Side-chain requirements of a minibinder for 6-carboxy-5,6,7,8-tetrahydropterin synthase

An exposed strand edge offers backbone hydrogen bonds, but a partner that pairs with it must also accommodate the aromatic, aliphatic and charged side chains nearby. This site on 6-carboxy-5,6,7,8-tetrahydropterin synthase from Eubacteriales poses that problem to a 67-residue minibinder. All structures and all effects of sequence changes are computed predictions, not measurements.

Target sequence: MRCYYVSRYYMNASHSFHGNRETAHSHTFTVVLYIGKRKEQKESDIEVVDCYAEELLSQLEGRYLNELPMFQNTDTSIEDIGNYLYETLKVRFRETNYSLYQLDIADNPLSVYRVADRILLPTLNMDNSKDNYDAIMEQKRIREDDAYDKDIRQETNF

Starting binder: QKYSFSAAFDLAAFFLTFFFLGITHAEFDEENKEIILITVKGKIIRGRLLSMSPDGRKATLRLEEDD

Modelled complex:
Amino acid sequence: MRCYYVSRYYMNASHSFHGNRETAHSHTFTVVLYIGKRKEQKESDIEVVDCYAEELLSQLEGRYLNELPMFQNTDTSIEDIGNYLYETLKVRFRETNYSLYQLDIADNPLSVYRVADRILLPTLNMDNSKDNYDAIMEQKRIREDDAYDKDIRQETNF
Amino acid sequence: QKYSFSAAFDLAAFFLTFFFLGITHAEFDEENKEIILITVKGKIIRGRLLSMSPDGRKATLRLEEDD
């Protein structure tokens, strides 16, 4: 059995391809951190790494990302943003009892960039968001009525 | 407070389905206060909501997988 943490954040920012402000547009970026605890050490509060993540994301919140020094000479793609966040938080987490296993970033539900040094969570590390979407939509069609009643049903048997 | 599948599915799917899992089924086990997720490959992941900010912009889950 493996235990780990998943933290999800939203970050609102704007960016443009090739740094052209005339084509800039805003997104709500979704950032997901997959966090493991290093070895059996004294208990520590996961809020420490949560504070590091929020502090870093707050530096980007509401900004035009192309003007920020860390993104100069980039297209501010989700890959560029994701790589920066991952590497920065990975280093910051080294001061804690936690390790950053993986970061996901998306600017829409079907376009997800995932970055990790190695595959540590094979069950969660599914590669193809289209295959996931198709499978989810198929399962929703099959079990819609049954799933709808499970928690509402007072009792089914005596 | 009653837990409806539609609300539970939306919450779990929002956290996991868009970005990192092919989750096909989500339910809340009220007795154990656990979220149960099933992937497209049939793996079961048990989770617990550790925290959520009042505005919903941040959420942290603790997940467990069988090997």
């Amino acid at each position: 059995m493996r235990c780990y943490y998943v933290s999800r954040y939203y970050m609102n920012a704007s960016h443009s391809f090739h740094g052209n402000r005339e084509t800039a547009h805003s997104h709500t970026f979704t950032v997901v951190l997959y966090i493991g605890k290093r070895k059996e050490q004294k208990e520590s509060d996961i809020e420490v790494v949560d504070c590091y993540a929020e502090e870093l994301l707050s530096q980007l919140e509401g900004r035009y990302l192309n003007e920020l020094p860390m993104f100069q000479n980039t297209d501010t793609s989700i890959e560029d943003i994701g790589n920066y966040l991952y590497e920065t938080l990975k280093v910051r987490f080294r001061e804690t009892n936690y390790s950053l296993y993986q970061l996901d970033i998306a600017d829409n539900p079907l376009s997800v960039y995932r970055v990790a040094d190695r595959i540590l969570l094979p069950t969660l590390n599914m590669d193809n968001s289209k295959d996931n979407y198709d499978a989810i939509m198929e399962q929703k069609r099959i079990r819609e009525d049954d799933a709808y009643d499970k928690d509402i049903r007072q009792e089914t048997n005596f | 407070q009653k837990y409806s599948f539609s609300a539970a599915f939306d919450l779990a799917a929002f956290f996991l389905t868009f970005f990192f899992l092919g989750i096909t089924h989500a339910e809340f086990d009220e007795e154990n206060k656990e979220i149960i997720l099933i992937t497209v490959k049939g793996k079961i992941i048990r989770g617990r909501l550790l925290s959520m900010s009042p505005d919903g912009r941040k959420a942290t889950l603790r997940l467990e997988e069988d090997d």

Initially, binder strand 4 pairs with target R2, Y4, V6 and R8, while helix 1 rests against the target's sheet. Each round modifies the incumbent, the best design so far. Residues belong to the binder unless assigned to the target.

Round 1. With L16E, F20I, E31D and R57H, predicted engagement with the target intensifies. In helix 1, E16 gains a salt bridge to target K140, and I20 packs against target L124 where phenylalanine met target Y34. In the loops, D31 makes no stable contact, and H57 keeps the backbone pairing with target Y10 but loses arginine's salt bridge to target E61. No replacement can be credited alone, and all four are carried forward.

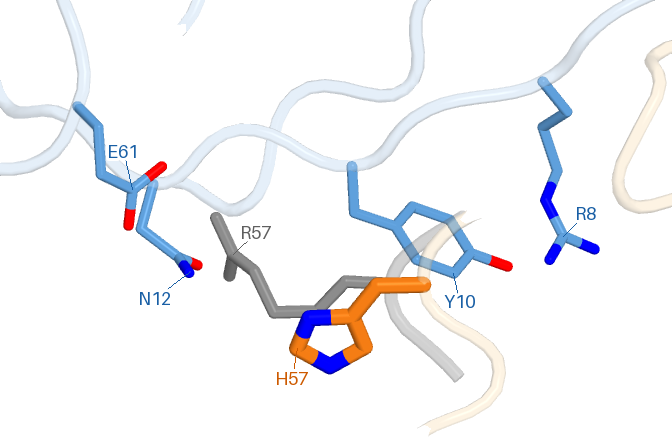
R57H near target R8, Y10 and E61, with the old side chain gray, the new one orange and target residues blue. Only one of the repeated predictions is pictured each time, with dashes for its possible hydrogen bonds; the discussion ignores those that don't recur across predictions.

Round 2. Following E65Q, predicted affinity decreases sharply relative to the incumbent. The pose shifts, yet this strand 4 residue keeps its backbone pairing with target R2 and its hydrogen bond and packing with target Y4. These contacts do not explain the loss, although the negative charge may matter beside target R2.

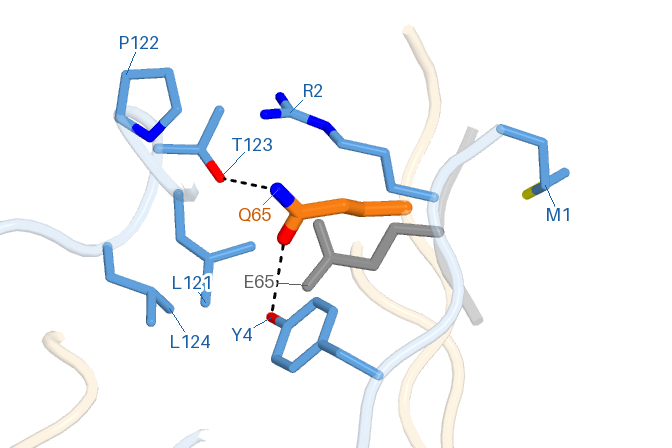
E65Q with target R2, Y4 and T123.

Round 3. Applied to the incumbent, F18L, G22N, H57R and L63I are predicted to disfavor binding strongly. Helix residue 18 loses its packing against target V6 and R8, whereas I63 preserves leucine's strand contacts. Loop residue N22 reaches target M126 and R57 recovers the salt bridge to target E61, but these additions apparently do not compensate.

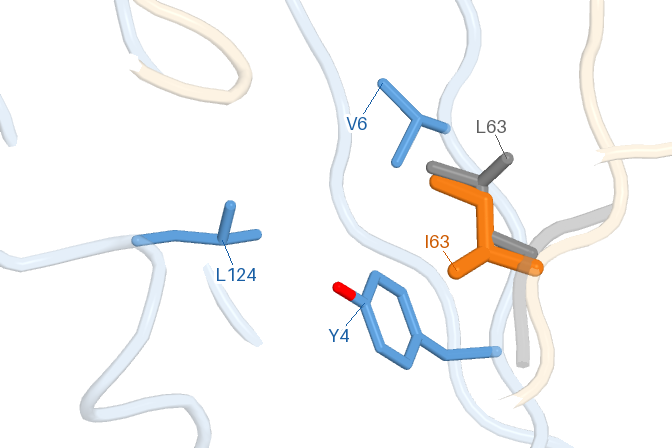
L63I with target Y4, V6 and L124.

Round 4. For G22Y, V40Q, G56Y and H57E, the prediction is weaker binding than the incumbent's. Among these loop residues, Y22 gains a hydrogen bond to target R114, E57 stops packing against target Y10, and positions 40 and 56 gain nothing. Helix residues T17 and F18 also release target R8, so the cost may lie partly in a displaced helix.

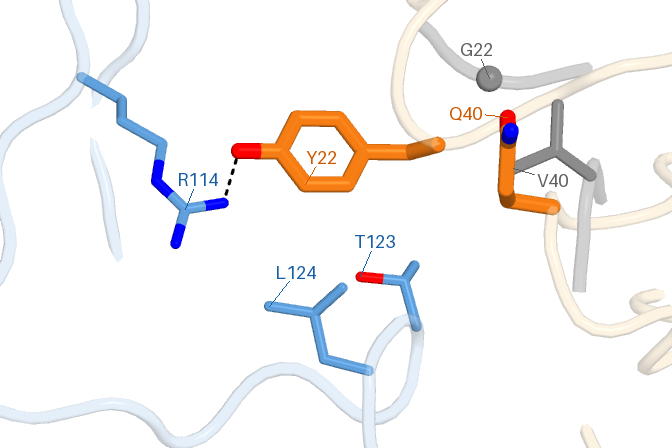
G22Y and V40Q near target R114, T123 and L124, with the old binder laid onto the new pose.

Round 5. Given F9L, T60P, L61I and L63F, modelled binding drops steeply, and no reliable pose emerges. In the incumbent, F9 contacts target R143, while T60, L61 and L63 hydrogen-bond to target S7, V6 and Y4. Proline lacks an amide hydrogen and restricts the backbone, so it plausibly distorts strand 4, although its effect is not isolated.

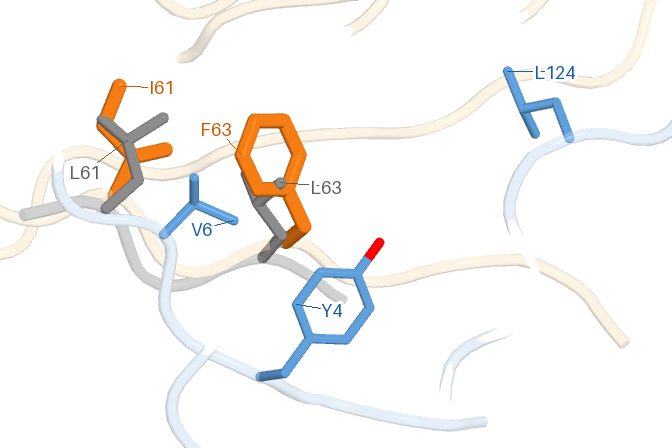
L63F and L61I with target Y4, V6 and L124.

Round 6. With K41R, L50W, L61Y and E65R, predicted engagement fades markedly. The binder adopts a different pose, where W50 and Y61 retain their predecessors' contacts and R41 finds no stable partner. R65 keeps its backbone pairing but loses target Y4. As in round 2, removing the acid is a plausible cause.

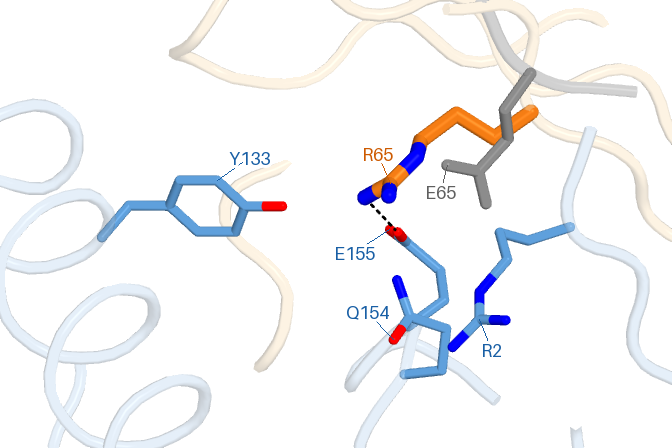
E65R near target R2, Y133 and E155, with the old binder laid onto the new pose.

Round 7. Following F14Q, computed affinity decreases relative to the incumbent. This helix phenylalanine only grazes target R8, whereas glutamine hydrogen-bonds to target R8 and Y10. However, F18 leaves target V6 and R8, and F19 leaves target T30, suggesting that the new bonds do not repay the lost packing.

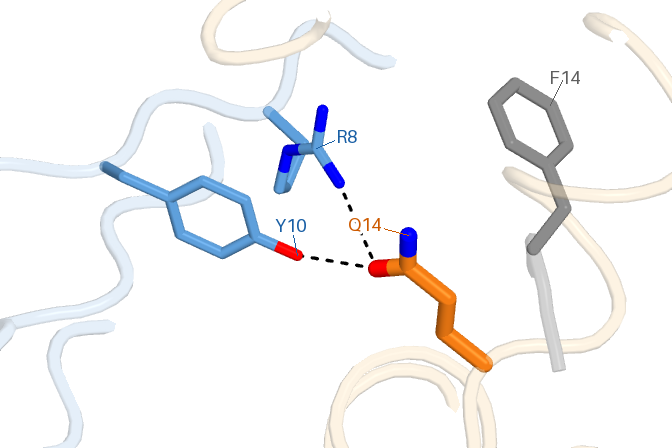
F14Q with target R8 and Y10.

Round 8. Applied to the incumbent, G22F is expected to disfavor binding strongly. The ring packs against target N132 and I136, where glycine makes only slight contact, but F19 withdraws from target T30 and V32. A side chain in this loop may prevent the preceding helix from seating well.

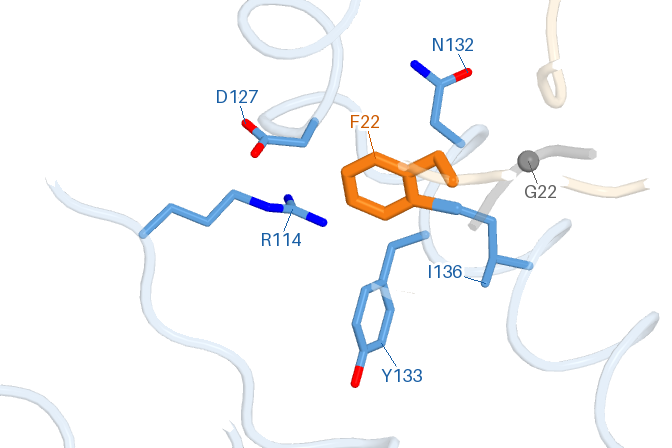
G22F with target N132, Y133 and I136.

Round 9. For K41L, K43N, R62H and L63D, the prediction is greatly weakened binding. No dependable pose shows what becomes of K43 against target T123, or R62 against target C3 and Y5. Aspartate would put a charge where L63 meets target Y4 and V6, a likely penalty, though the other replacements may contribute.

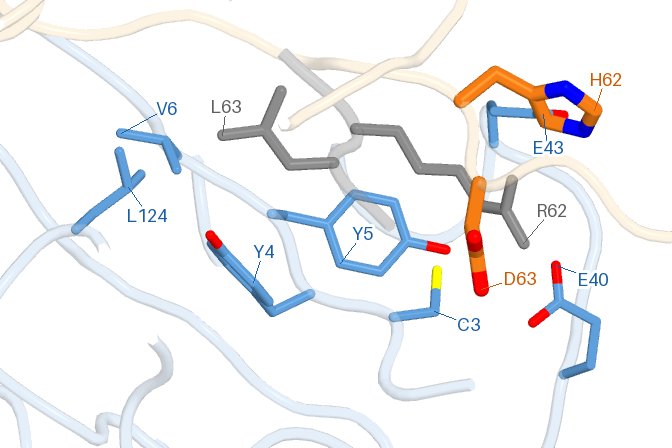
L63D and R62H near target C3, Y4, Y5 and V6, with the variant laid onto the incumbent's pose.

Round 10. Given F19T, L21Q, I45S and E65Q, predicted binding drops sharply. Threonine loses the broad contact that F19 makes with target T30, V32, D104, A106 and V112. Q21 and S45 only brush target L124, and Q65 loses target Y4. Because E65Q is very costly alone, the cost of removing the ring remains uncertain.

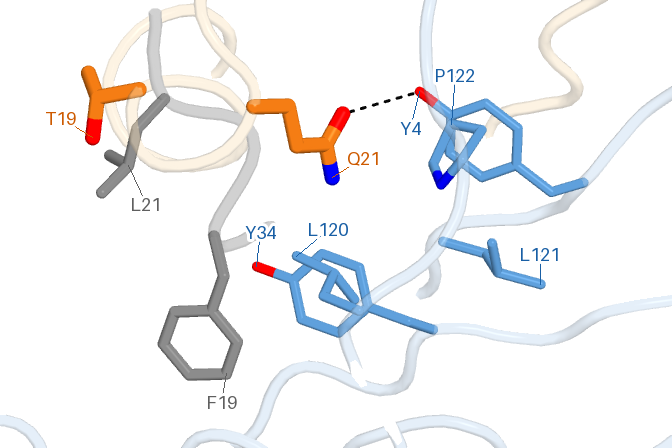
F19T and L21Q near target Y4, Y34 and L121, with the old binder laid onto the new pose.

Round 11. The L21M variant's engagement is predicted to intensify. L21 offers only a backbone hydrogen bond to target N128, whereas methionine packs against target V6 and Y34, perhaps because its flexible, unbranched chain fits that nonpolar patch. The helix resettles: F18 leaves target V6 and R8, F15 gains target I136 and Q139, and L11 gains target R143. This variant becomes the incumbent.

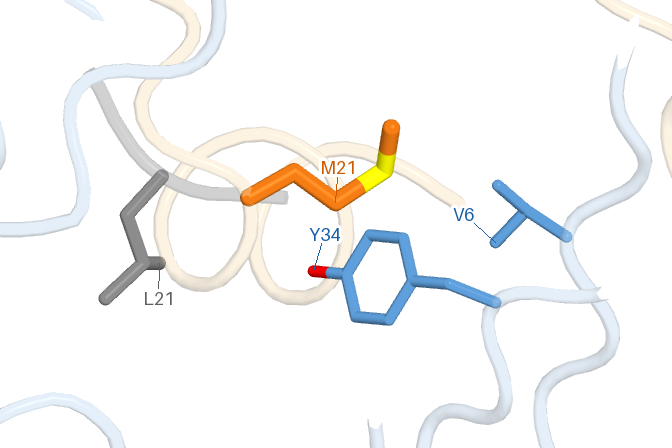
L21M near target V6 and Y34, with the old binder laid onto the new pose.

Round 12. Following L63Q, predicted affinity decreases greatly against the new incumbent, and the binder cannot be placed reliably. Leucine covers target Y4 and V6 beside the paired backbones. This single replacement suggests that the patch needs nonpolar cover, which a polar amide supplies poorly.

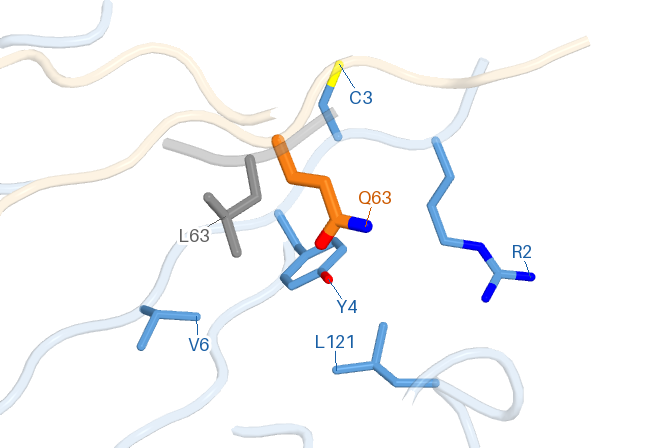
L63Q near target Y4 and V6, with the variant laid onto the incumbent's pose.

Round 13. Applied to the incumbent, I20V is predicted to disfavor binding. Helix residue I20 now lies against target T30 and V112. Valine keeps target V112 and the backbone hydrogen bond to target R114, but exchanges target T30 for A106. Being one carbon smaller, it probably fills this surface less well.

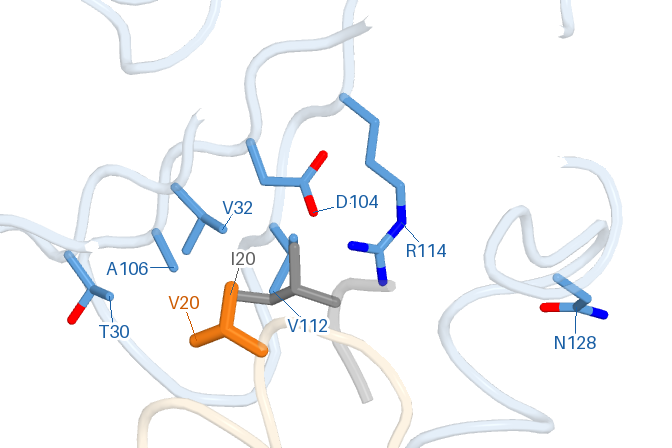
I20V with target T30, A106, V112 and R114.

Round 14. For K41Q, predicted binding is essentially unchanged. Both loop residues hydrogen-bond to the backbone of target P122, and glutamine adds packing against target M126. The positive charge appears dispensable, but the incumbent keeps K41.

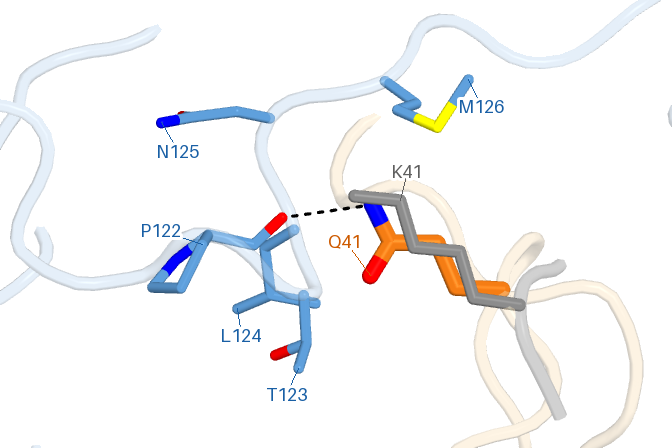
K41Q with target P122 and M126.

Round 15. Given F15T, E16R, E64D and D66W, computed binding drops steeply. Threonine loses the contacts of F15 with target I136, Q139, K140 and R143, and R16 only skims target P109, where glutamate packs. D64 moves from target C3 to M1, and W66 finds no lasting partner. Lost helix packing is a reasonable but unisolated explanation.

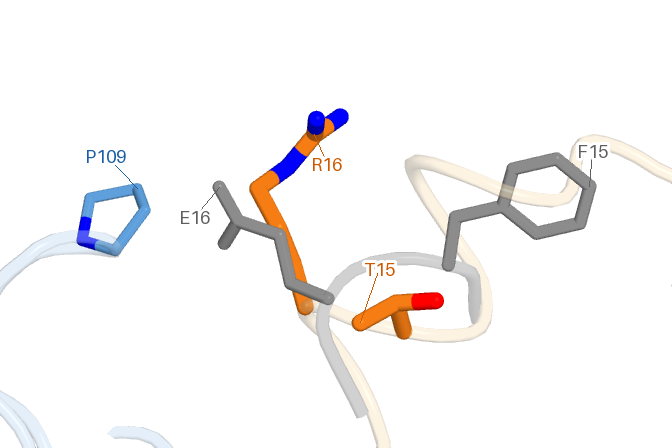
F15T and E16R near target P109, with the old binder laid onto the new pose.

Round 16. The G22D variant's predicted engagement fades. Like glycine, aspartate scarcely contacts target N128, but the pose shifts and F15 leaves target I136 and Q139. Every variant with a side chain here fares worse, which suggests that the loop needs glycine's small size or backbone freedom.

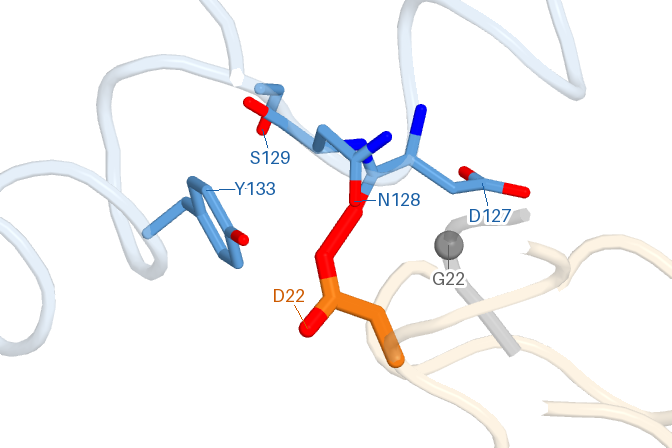
G22D near target D127, N128 and S129, with the old binder laid onto the new pose.

Round 17. Following L11Q, F19L, L61I and R62H, modelled affinity decreases. Q11 loses target R143. F19, now among target P109, L110, N128, N132, Y133 and I136, gives way to a leucine that packs only against target A135 and I136. Strand residues I61 and H62 preserve the earlier contacts, pointing tentatively to the helix replacements.

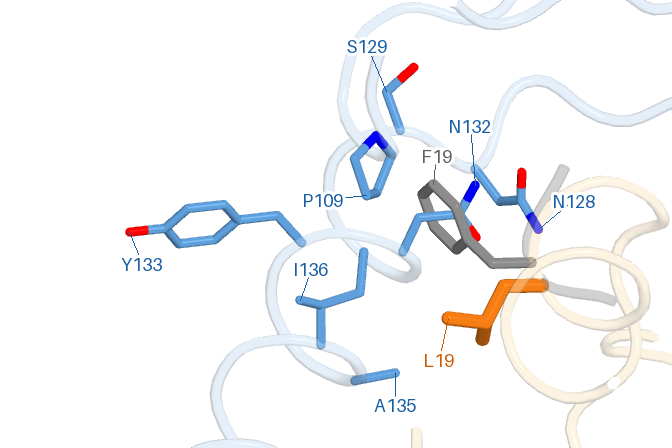
F19L with target P109, N132, Y133, A135 and I136.

Round 18. Applied to the incumbent, R62G is expected to disfavor binding. Arginine lies along target C3 and Y5, while glycine hardly reaches the target strand, and the helix contacts also rearrange. Both lost packing and a more flexible strand 4 may contribute.

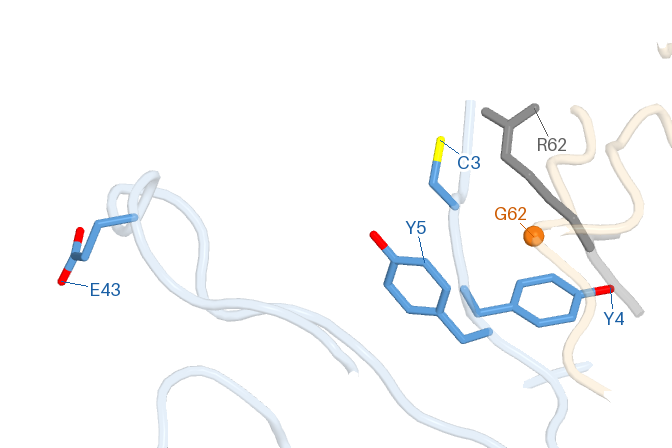
R62G with target C3, Y4 and Y5.

The best design overall comes from round 11 and carries L16E, F20I, L21M, E31D and R57H. Its interface is confidently modelled, and its predicted binding is far better than the starting binder's.

Final binder: QKYSFSAAFDLAAFFETFFIMGITHAEFDEDNKEIILITVKGKIIRGRLLSMSPDGHKATLRLEEDD

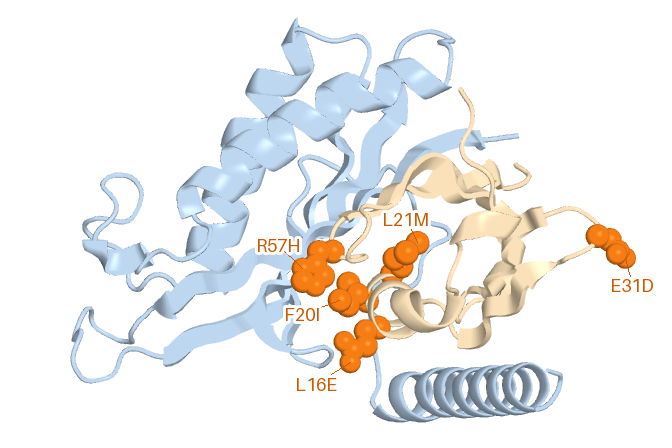
The final complex, with the target pale blue, the binder pale orange and side chains that differ from the start as orange spheres.

The predictions favor a binder that pairs A59, L61, L63 and E65 with the target's strand edge and supports that pairing with suitable side chains. Single replacements argue for leucine at 63 over target Y4 and V6, an acid at 65 near target R2, and a substantial side chain at 62 along target C3 and Y5. Lysine and glutamine serve about equally at 41.

On helix 1, they favor methionine at 21 against target V6 and Y34 and isoleucine at 20 against target T30 and V112, with glycine following at 22. Phenylalanines at 15 and 19 pack broadly around target I136, although their value is inferred only from combined replacements. The predictions discourage polar residues at 63, loss of the charge at 65, glycine or probably proline within strand 4, and side chains at 22, even those that add contacts of their own.